# Substitutions in a minibinder against a response regulator

The target is a two-component system response regulator from the Rhizobium/Agrobacterium group.

Target sequence: MGASVVVADGDETLRVLLQRALAVEGFAVTLLSSAAEVDRRLGIGVPDVLVLNSVLAGMSGIDMCHALRTTAATHRLPIILLVAGDDLDAARAGLTAGADDCITKPFSALELVARVKNLLRRVNPALLDPMIKVGDIVLDRQAHRVHRRKKEVRLGPTEFKLLEFLMRAPGRVYSRSEIRLSLWGDDATVDERAVDVHINRLRKGIGLGKTDTVIRTVRGAGYALGDR

Starting binder sequence: SLSEEERQQIINIMLSVKYELKQQGLNPDDVTLDDAKDLLKKRGGVLNPSDEAIDSAFDYMEENGMTPKTVVEEAKKLIKQ

Predicted complex (target, then binder):
Amino acid sequence: MGASVVVADGDETLRVLLQRALAVEGFAVTLLSSAAEVDRRLGIGVPDVLVLNSVLAGMSGIDMCHALRTTAATHRLPIILLVAGDDLDAARAGLTAGADDCITKPFSALELVARVKNLLRRVNPALLDPMIKVGDIVLDRQAHRVHRRKKEVRLGPTEFKLLEFLMRAPGRVYSRSEIRLSLWGDDATVDERAVDVHINRLRKGIGLGKTDTVIRTVRGAGYALGDR
Amino acid sequence: SLSEEERQQIINIMLSVKYELKQQGLNPDDVTLDDAKDLLKKRGGVLNPSDEAIDSAFDYMEENGMTPKTVVEEAKKLIKQ
């Protein structure tokens, strides 16, 4: 489970193709089709990259770039704007409104993937590293293996994903909603209470004893890894 | 029988055909499978499949009697799943 990418475009075929290409690279992809859906999704938590079409139901992607840049929670959100054909006016307007990159249609999925990776490499290269190390915990994304103090820790698939997510920003408190979205995406059948079950299993899996508080509960706010 | 990899590749190609025909403003009723194949090779498609992957997927489509219209209809079903 890699960096979270939101793709907002009205073309359902393109959304599916991009999801498939990005998922092969290990990205967690959310597909949206309207400005209202983007607003609701950003209310849950800020993704690592927003891929945004310039034409979107409810509000243009260019106007959305501007709004996001003037909002404290999202002003640093990496944004790639998709523009039609040779619409140079839209491309210039998008960059002026604060998009980090603009891509003209048609484009290959390989080109989009490369631009997402390059943007993340500049902003938060840890999201692309196959090996994540936080304190005495080492997680290998490729091998799906975890070591603590150089001893292998056996985790179920969900606990592995959960640990990987928490390791992205040690000490940061993630809400249950943020964790649920990361683990199961838009799957509405998964209750937020499932997060608590998996946190408990993760604690048991990586814990070094009853005094080990490597995964903290912050009442009313969520969970965090490390830093105390 | 098709491997899971071959099945996913065929799905990607069907979706790419639907997307590219729309981008070019082409009606699936007005083109042949060869037209769609050539379009995909020329434009690289959204997923940039190899020529071998494109050839293999279109051979499968021909063996199953598909037309660009039925490919687009199958792609629509896959999106709805």

All structures and binding effects here come from computation, not from experiment.

## Helix 1 and positions outside the interface

Round 1 changes binder asparagine 12 to aspartate. In the starting design, this helix 1 residue hydrogen-bonds to target Arg20. The variant is predicted to bind more tightly and becomes the current lead. Asp12 forms a salt bridge with Arg20, while binder Arg43 loses its packing against target Pro106. The gain probably comes from placing a negative charge beside the arginine with almost no change in size.

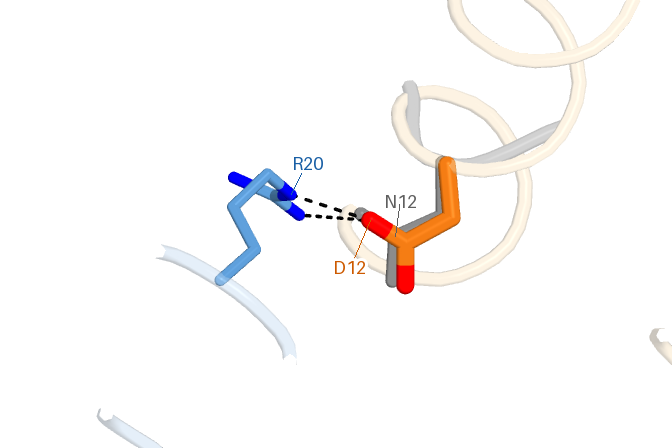
Asparagine 12 to aspartate beside target Arg20, with the old side chain gray, the new one orange and the target residue blue. Each close-up shows one of several predicted models, with close polar atoms joined by dashes; only those that persist from model to model count as bonds in the text.

Round 2 changes binder glutamine 8 to glutamate, aspartate 29 to lysine and arginine 43 to asparagine. Gln8, in helix 1, hydrogen-bonds to target Arg20 through backbone and side chain. Loop residue Asp29 has no lasting target contact, and Arg43, in helix 2, grazes target Pro106. The combination underperforms badly in silico and is dropped. Glu8 forms a salt bridge with Arg20, but the backbone hydrogen bond disappears, as does binder Ile79's packing against target Glu12, Thr13 and Val16. Neither Lys29 nor Asn43 engages the target. The lost contacts may explain the decline, though no single substitution can be blamed.

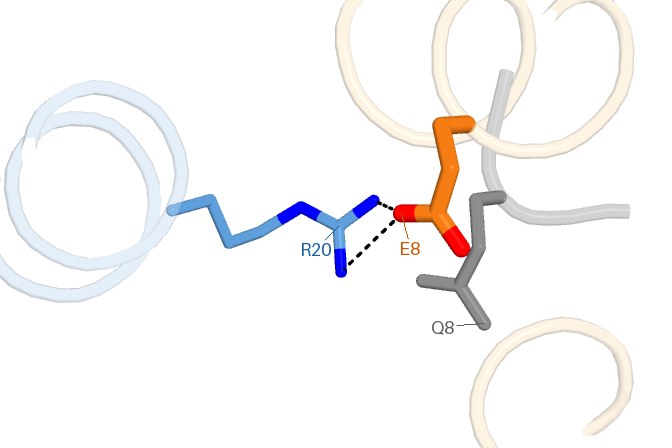
Glutamine 8 to glutamate, with target Arg20.

Round 3 changes binder glutamine 9 to asparagine in helix 1, valine 31 to alanine in a loop and methionine 61 to phenylalanine in helix 3. None of these residues consistently touches the target. The variant outperforms the current lead in silico and replaces it. The new residues also stay out of contact, but binder Lys18 gains a salt bridge with target Glu12, and binder Tyr19 gains packing against target Thr13. An indirect adjustment of the fold is plausible, with the three contributions unresolved.

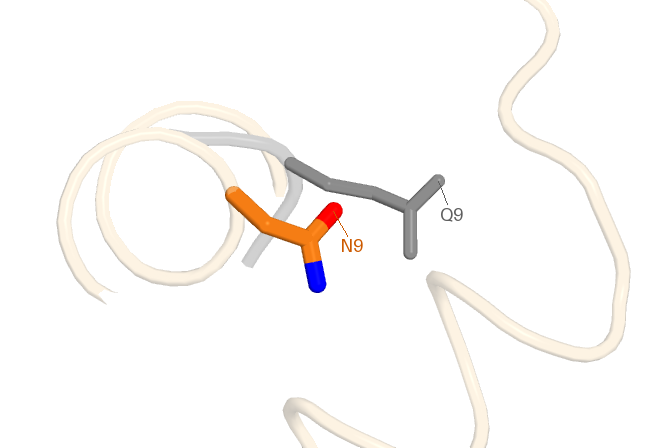
Glutamine 9 to asparagine, with no target residue near enough to draw.

## The face opposite target Val16, Leu17 and Arg20

Round 4 changes binder leucine 15 to threonine. Leu15 extends from helix 1 onto target Val16 and Leu17. Predicted binding is much weaker, so the current lead stays. The variant cannot be placed reliably on the target. Threonine is shorter, polar and branched at its beta carbon, and probably covers this hydrophobic patch poorly.

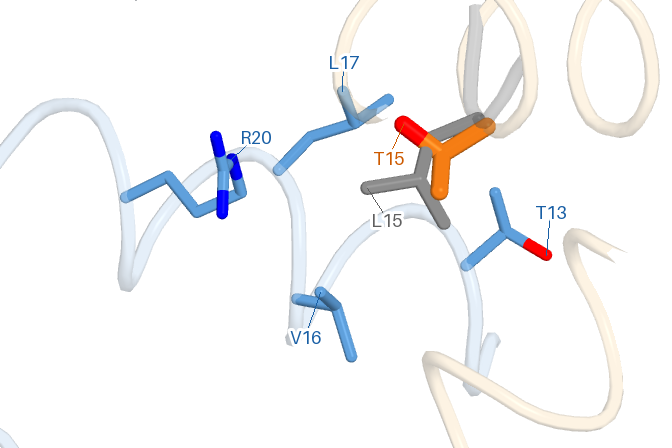
Leucine 15 to threonine, overlaid on the current lead's pose, with target Thr13, Val16, Leu17 and Arg20.

Round 5 changes binder glutamine 8 to glutamate, serine 16 to glycine and alanine 31 to valine. Gln8 hydrogen-bonds to target Arg20, Ser16 in helix 1 brushes target Leu17, and Ala31 has no regular target partner. This design is predicted to bind more weakly and is set aside. Glu8 keeps the backbone hydrogen bond and forms a salt bridge with Arg20, Gly16 still brushes Leu17, and Val31 remains out of contact. These contacts do not explain the loss. Glycine may destabilize the helix, but its effect is not isolated.

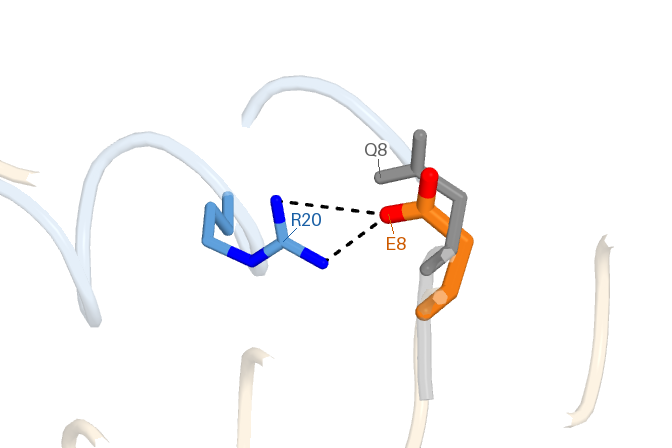
Glutamine 8 to glutamate, beside target Arg20.

Round 6 changes binder aspartate 12 to glutamine, at the position that forms a salt bridge with target Arg20. In silico, the variant underperforms by a wide margin, and Asp12 is retained. Gln12 only skims target Leu17 and Arg20, and the salt bridge between binder Lys18 and target Glu12 also disappears. Both neutral amides, asparagine and glutamine, have now trailed aspartate, which suggests that the charge matters.

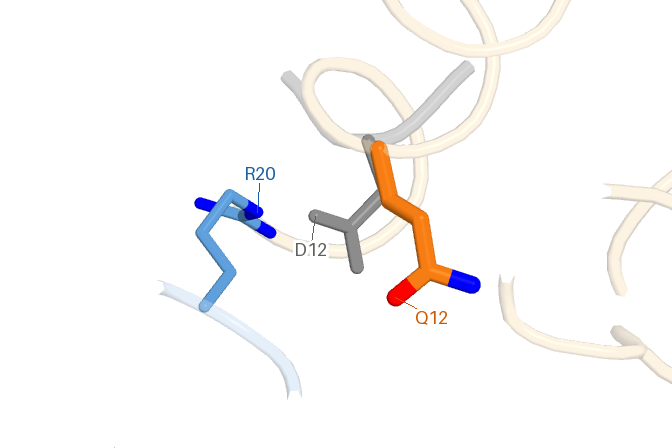
Aspartate 12 to glutamine, with target Arg20.

Round 7 changes binder leucine 15 to valine, where the leucine rests against target Val16 and Leu17. The variant is predicted to bind far more weakly and is discarded. No dependable bound arrangement emerges. Valine resembles threonine in shape but is nonpolar, so polarity alone seems not to explain round 4. Leucine's reach and shape probably count too.

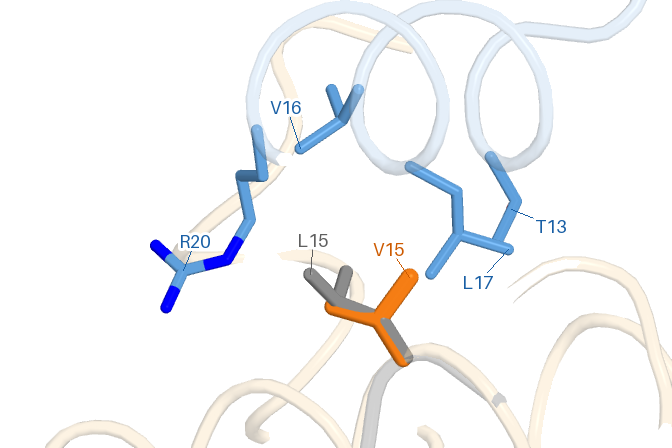
Leucine 15 to valine, overlaid on the current lead's pose, with target Thr13, Val16, Leu17 and Arg20.

Round 8 changes binder glutamine 8 to glutamate, aspartate 12 to methionine and leucine 15 to phenylalanine. Gln8 and Asp12 hold target Arg20, while Leu15 covers target Val16 and Leu17. Computed binding weakens sharply, leaving the current lead in place. The binder's position is too uncertain to assign contacts. Methionine removes a charge and phenylalanine may crowd the hydrophobic patch, so either or both could contribute.

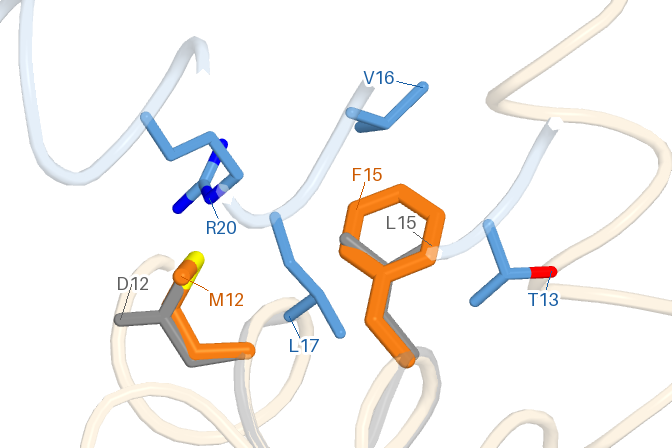
Leucine 15 to phenylalanine and aspartate 12 to methionine, overlaid on the current lead's pose, with target Thr13, Val16, Leu17 and Arg20.

Round 9 changes binder glutamine 8 to glutamate, arginine 43 to asparagine and valine 72 to alanine. Gln8 hydrogen-bonds to target Arg20, Arg43 grazes target Pro106, and Val72 in helix 4 makes no persistent target contact. The variant is predicted to bind more tightly and becomes the current lead. Glu8 forms a salt bridge with Arg20 and keeps the backbone hydrogen bond, while Asn43 and Ala72 have no stable target partners.

Another acid beside Arg20 may help, but Glu8 also appears in the unsuccessful rounds 2, 5 and 8, so it cannot take the credit alone. Round 2 even shares Asn43. The difference between these two rounds could lie in Lys29, Ala72 or the substitutions inherited from round 3.

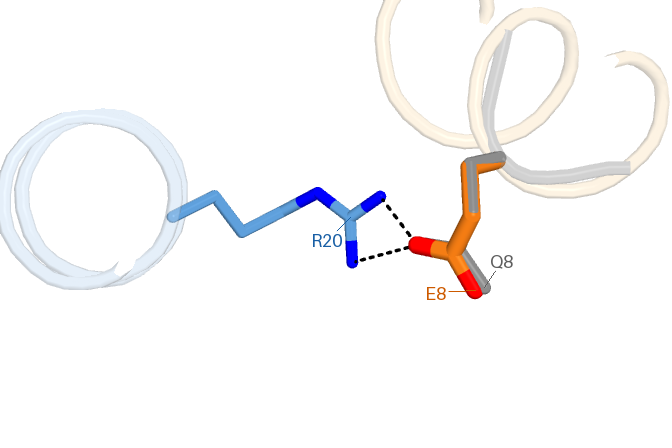
Glutamine 8 to glutamate, next to target Arg20.

## The loop beside target Leu17

Round 10 changes binder leucine 47 to valine. This loop residue lies against target Leu17. The substitution underperforms in silico and is not kept. Val47 makes only glancing contact with target Leu17 and Ala109, suggesting that it fits this surface less well than leucine.

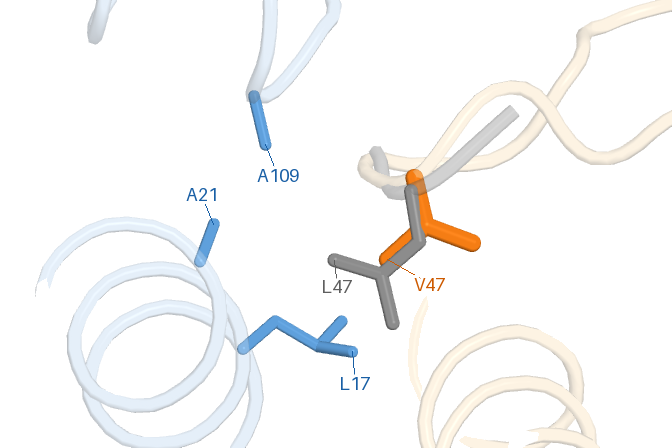
Leucine 47 to valine, with target Leu17, Ala21 and Ala109.

Round 11 changes binder leucine 47 to isoleucine, at the same contact with target Leu17. Weaker binding is predicted, so Leu47 stays. Ile47 likewise just brushes target Leu17 and Ala109. Because isoleucine matches leucine in size, the position of the branch probably matters more than bulk.

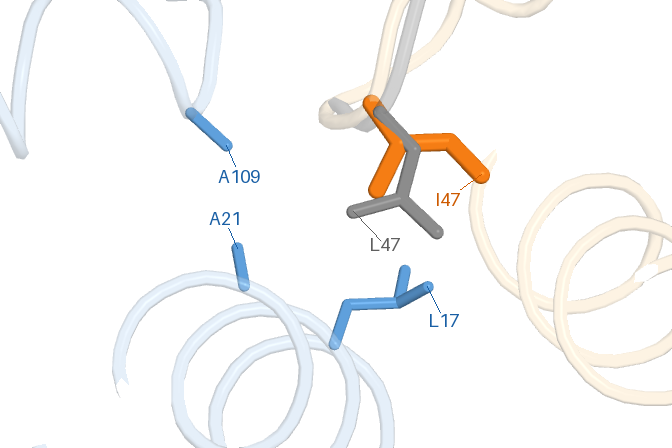
Leucine 47 to isoleucine, with target Leu17, Ala21 and Ala109.

## Helix 1 and its flanking contacts

Round 12 changes binder tyrosine 19 to valine. From helix 1, Tyr19 lies across target Asp11, Thr13, Leu14 and Leu17. The variant is predicted to bind much more weakly and is dropped. Its placement on the target is unreliable. A small aliphatic side chain probably cannot span the surface that the aromatic ring covers.

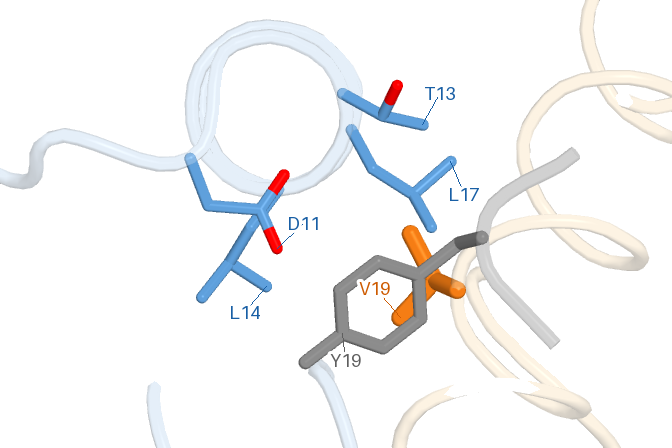
Tyrosine 19 to valine, with target Asp11, Thr13, Leu14 and Leu17.

Round 13 changes binder tyrosine 19 to threonine, valine 46 to phenylalanine and isoleucine 79 to leucine. Tyr19 covers the patch just described. Loop residue Val46 nestles against target Leu14, Leu17 and Ala109, with a backbone-to-backbone hydrogen bond to Ala109. Ile79, in helix 4, meets target Glu12, Thr13 and Val16. Together the substitutions underperform severely in silico, and none is carried forward. There is no trustworthy pose to inspect. Losing the ring could be enough, as round 12 suggests, so the other two substitutions cannot be judged separately.

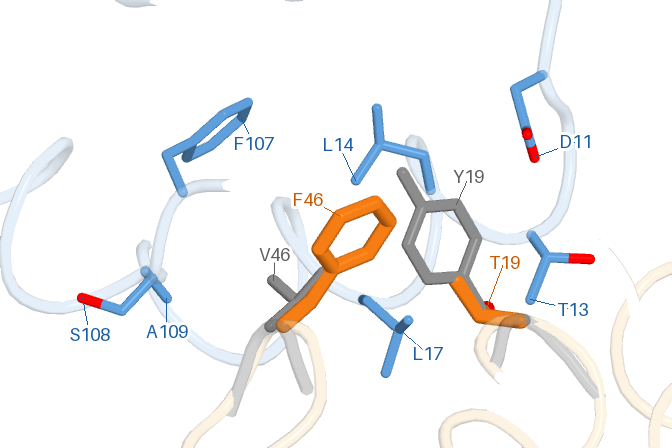
Valine 46 to phenylalanine and tyrosine 19 to threonine, overlaid on the current lead's pose, with target Asp11, Thr13, Leu14, Leu17, Phe107, Ser108 and Ala109.

Round 14 changes binder glutamate 8 to tryptophan, isoleucine 11 to tyrosine and aspartate 12 to methionine. All three helix 1 residues meet target Arg20, the acids through salt bridges and Ile11 through packing. Modelled binding is far weaker, and the current lead stands. The predicted complex is too uncertain to show new contacts. Removing both charges while adding bulky rings probably spoils the fit around the arginine.

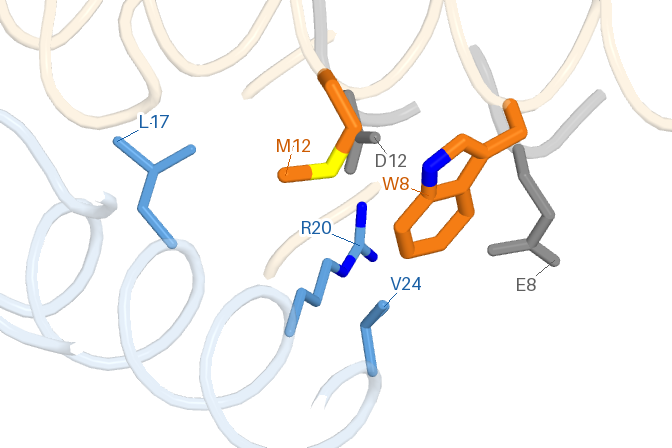
Glutamate 8 to tryptophan and aspartate 12 to methionine, with target Leu17, Arg20 and Val24.

Round 15 changes binder leucine 15 to isoleucine, lysine 18 to leucine and leucine 47 to valine. In the current lead, Leu15 touches target Thr13, Val16 and Leu17. Lys18, in helix 1, lies against target Thr13 and hydrogen-bonds to it, and Leu47 meets target Leu17. The variant underperforms in silico and is not adopted.

Ile15 retains only the Leu17 contact, and Leu18 scarcely reaches Thr13. Binder Tyr19 loses its packing against target Asp11, while binder Lys22 gains a hydrogen bond to Thr13. Val47 does pack against Leu17 here, so its fit seems to depend on its surroundings. Thinner packing along helix 1 may explain the loss, but the three effects are not separated.

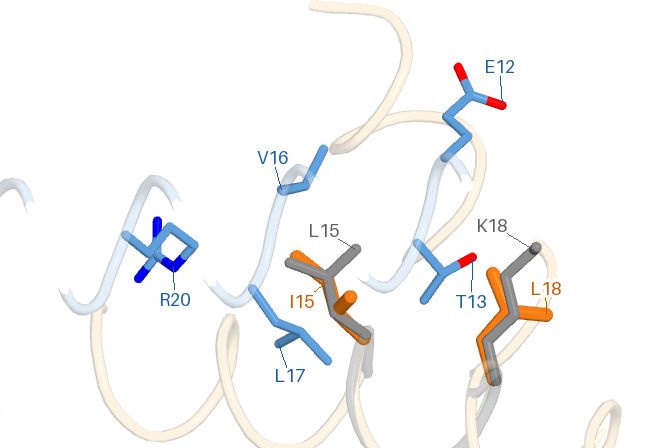
Leucine 15 to isoleucine and lysine 18 to leucine, with target Glu12, Thr13, Val16, Leu17 and Arg20.

## The whole interface

The best design comes from round 9 and is predicted to bind far more tightly than the start. It combines Asp12 from round 1, Asn9, Ala31 and Phe61 from round 3, and Glu8, Asn43 and Ala72 from round 9.

Final binder sequence: SLSEEERENIIDIMLSVKYELKQQGLNPDDATLDDAKDLLKKNGGVLNPSDEAIDSAFDYFEENGMTPKTVAEEAKKLIKQ

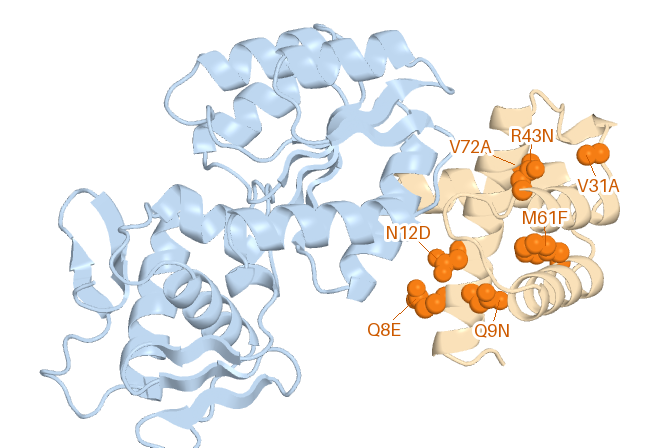
The final complex, with the target pale blue, the binder pale orange and side chains that differ from the start as orange spheres.

The predictions favor acidic side chains around target Arg20. Binder Asp12 has the clearest support, while Glu8 succeeds only in one combination, and Ile11 supplies packing against the same arginine. Around target Leu17, they favor leucine at binder positions 15 and 47 and the broad ring of tyrosine at 19.

Other contacts persist in the final model but are never tested alone. Binder Val46 meets target Leu14, Leu17 and Ala109, and binder Ile79 covers target Glu12, Thr13 and Val16. Binder Lys18 hydrogen-bonds to target Thr13, and binder Lys22 pairs with target Asp11.

On the binder, the predictions disfavor neutral replacements at 12, a small side chain at 19, and beta-branched residues at 15 or 47. They favor matching the charge of target Arg20 and closely fitting the neighboring hydrophobic surface, where even exchanging leucine for its isomer carries a predicted cost.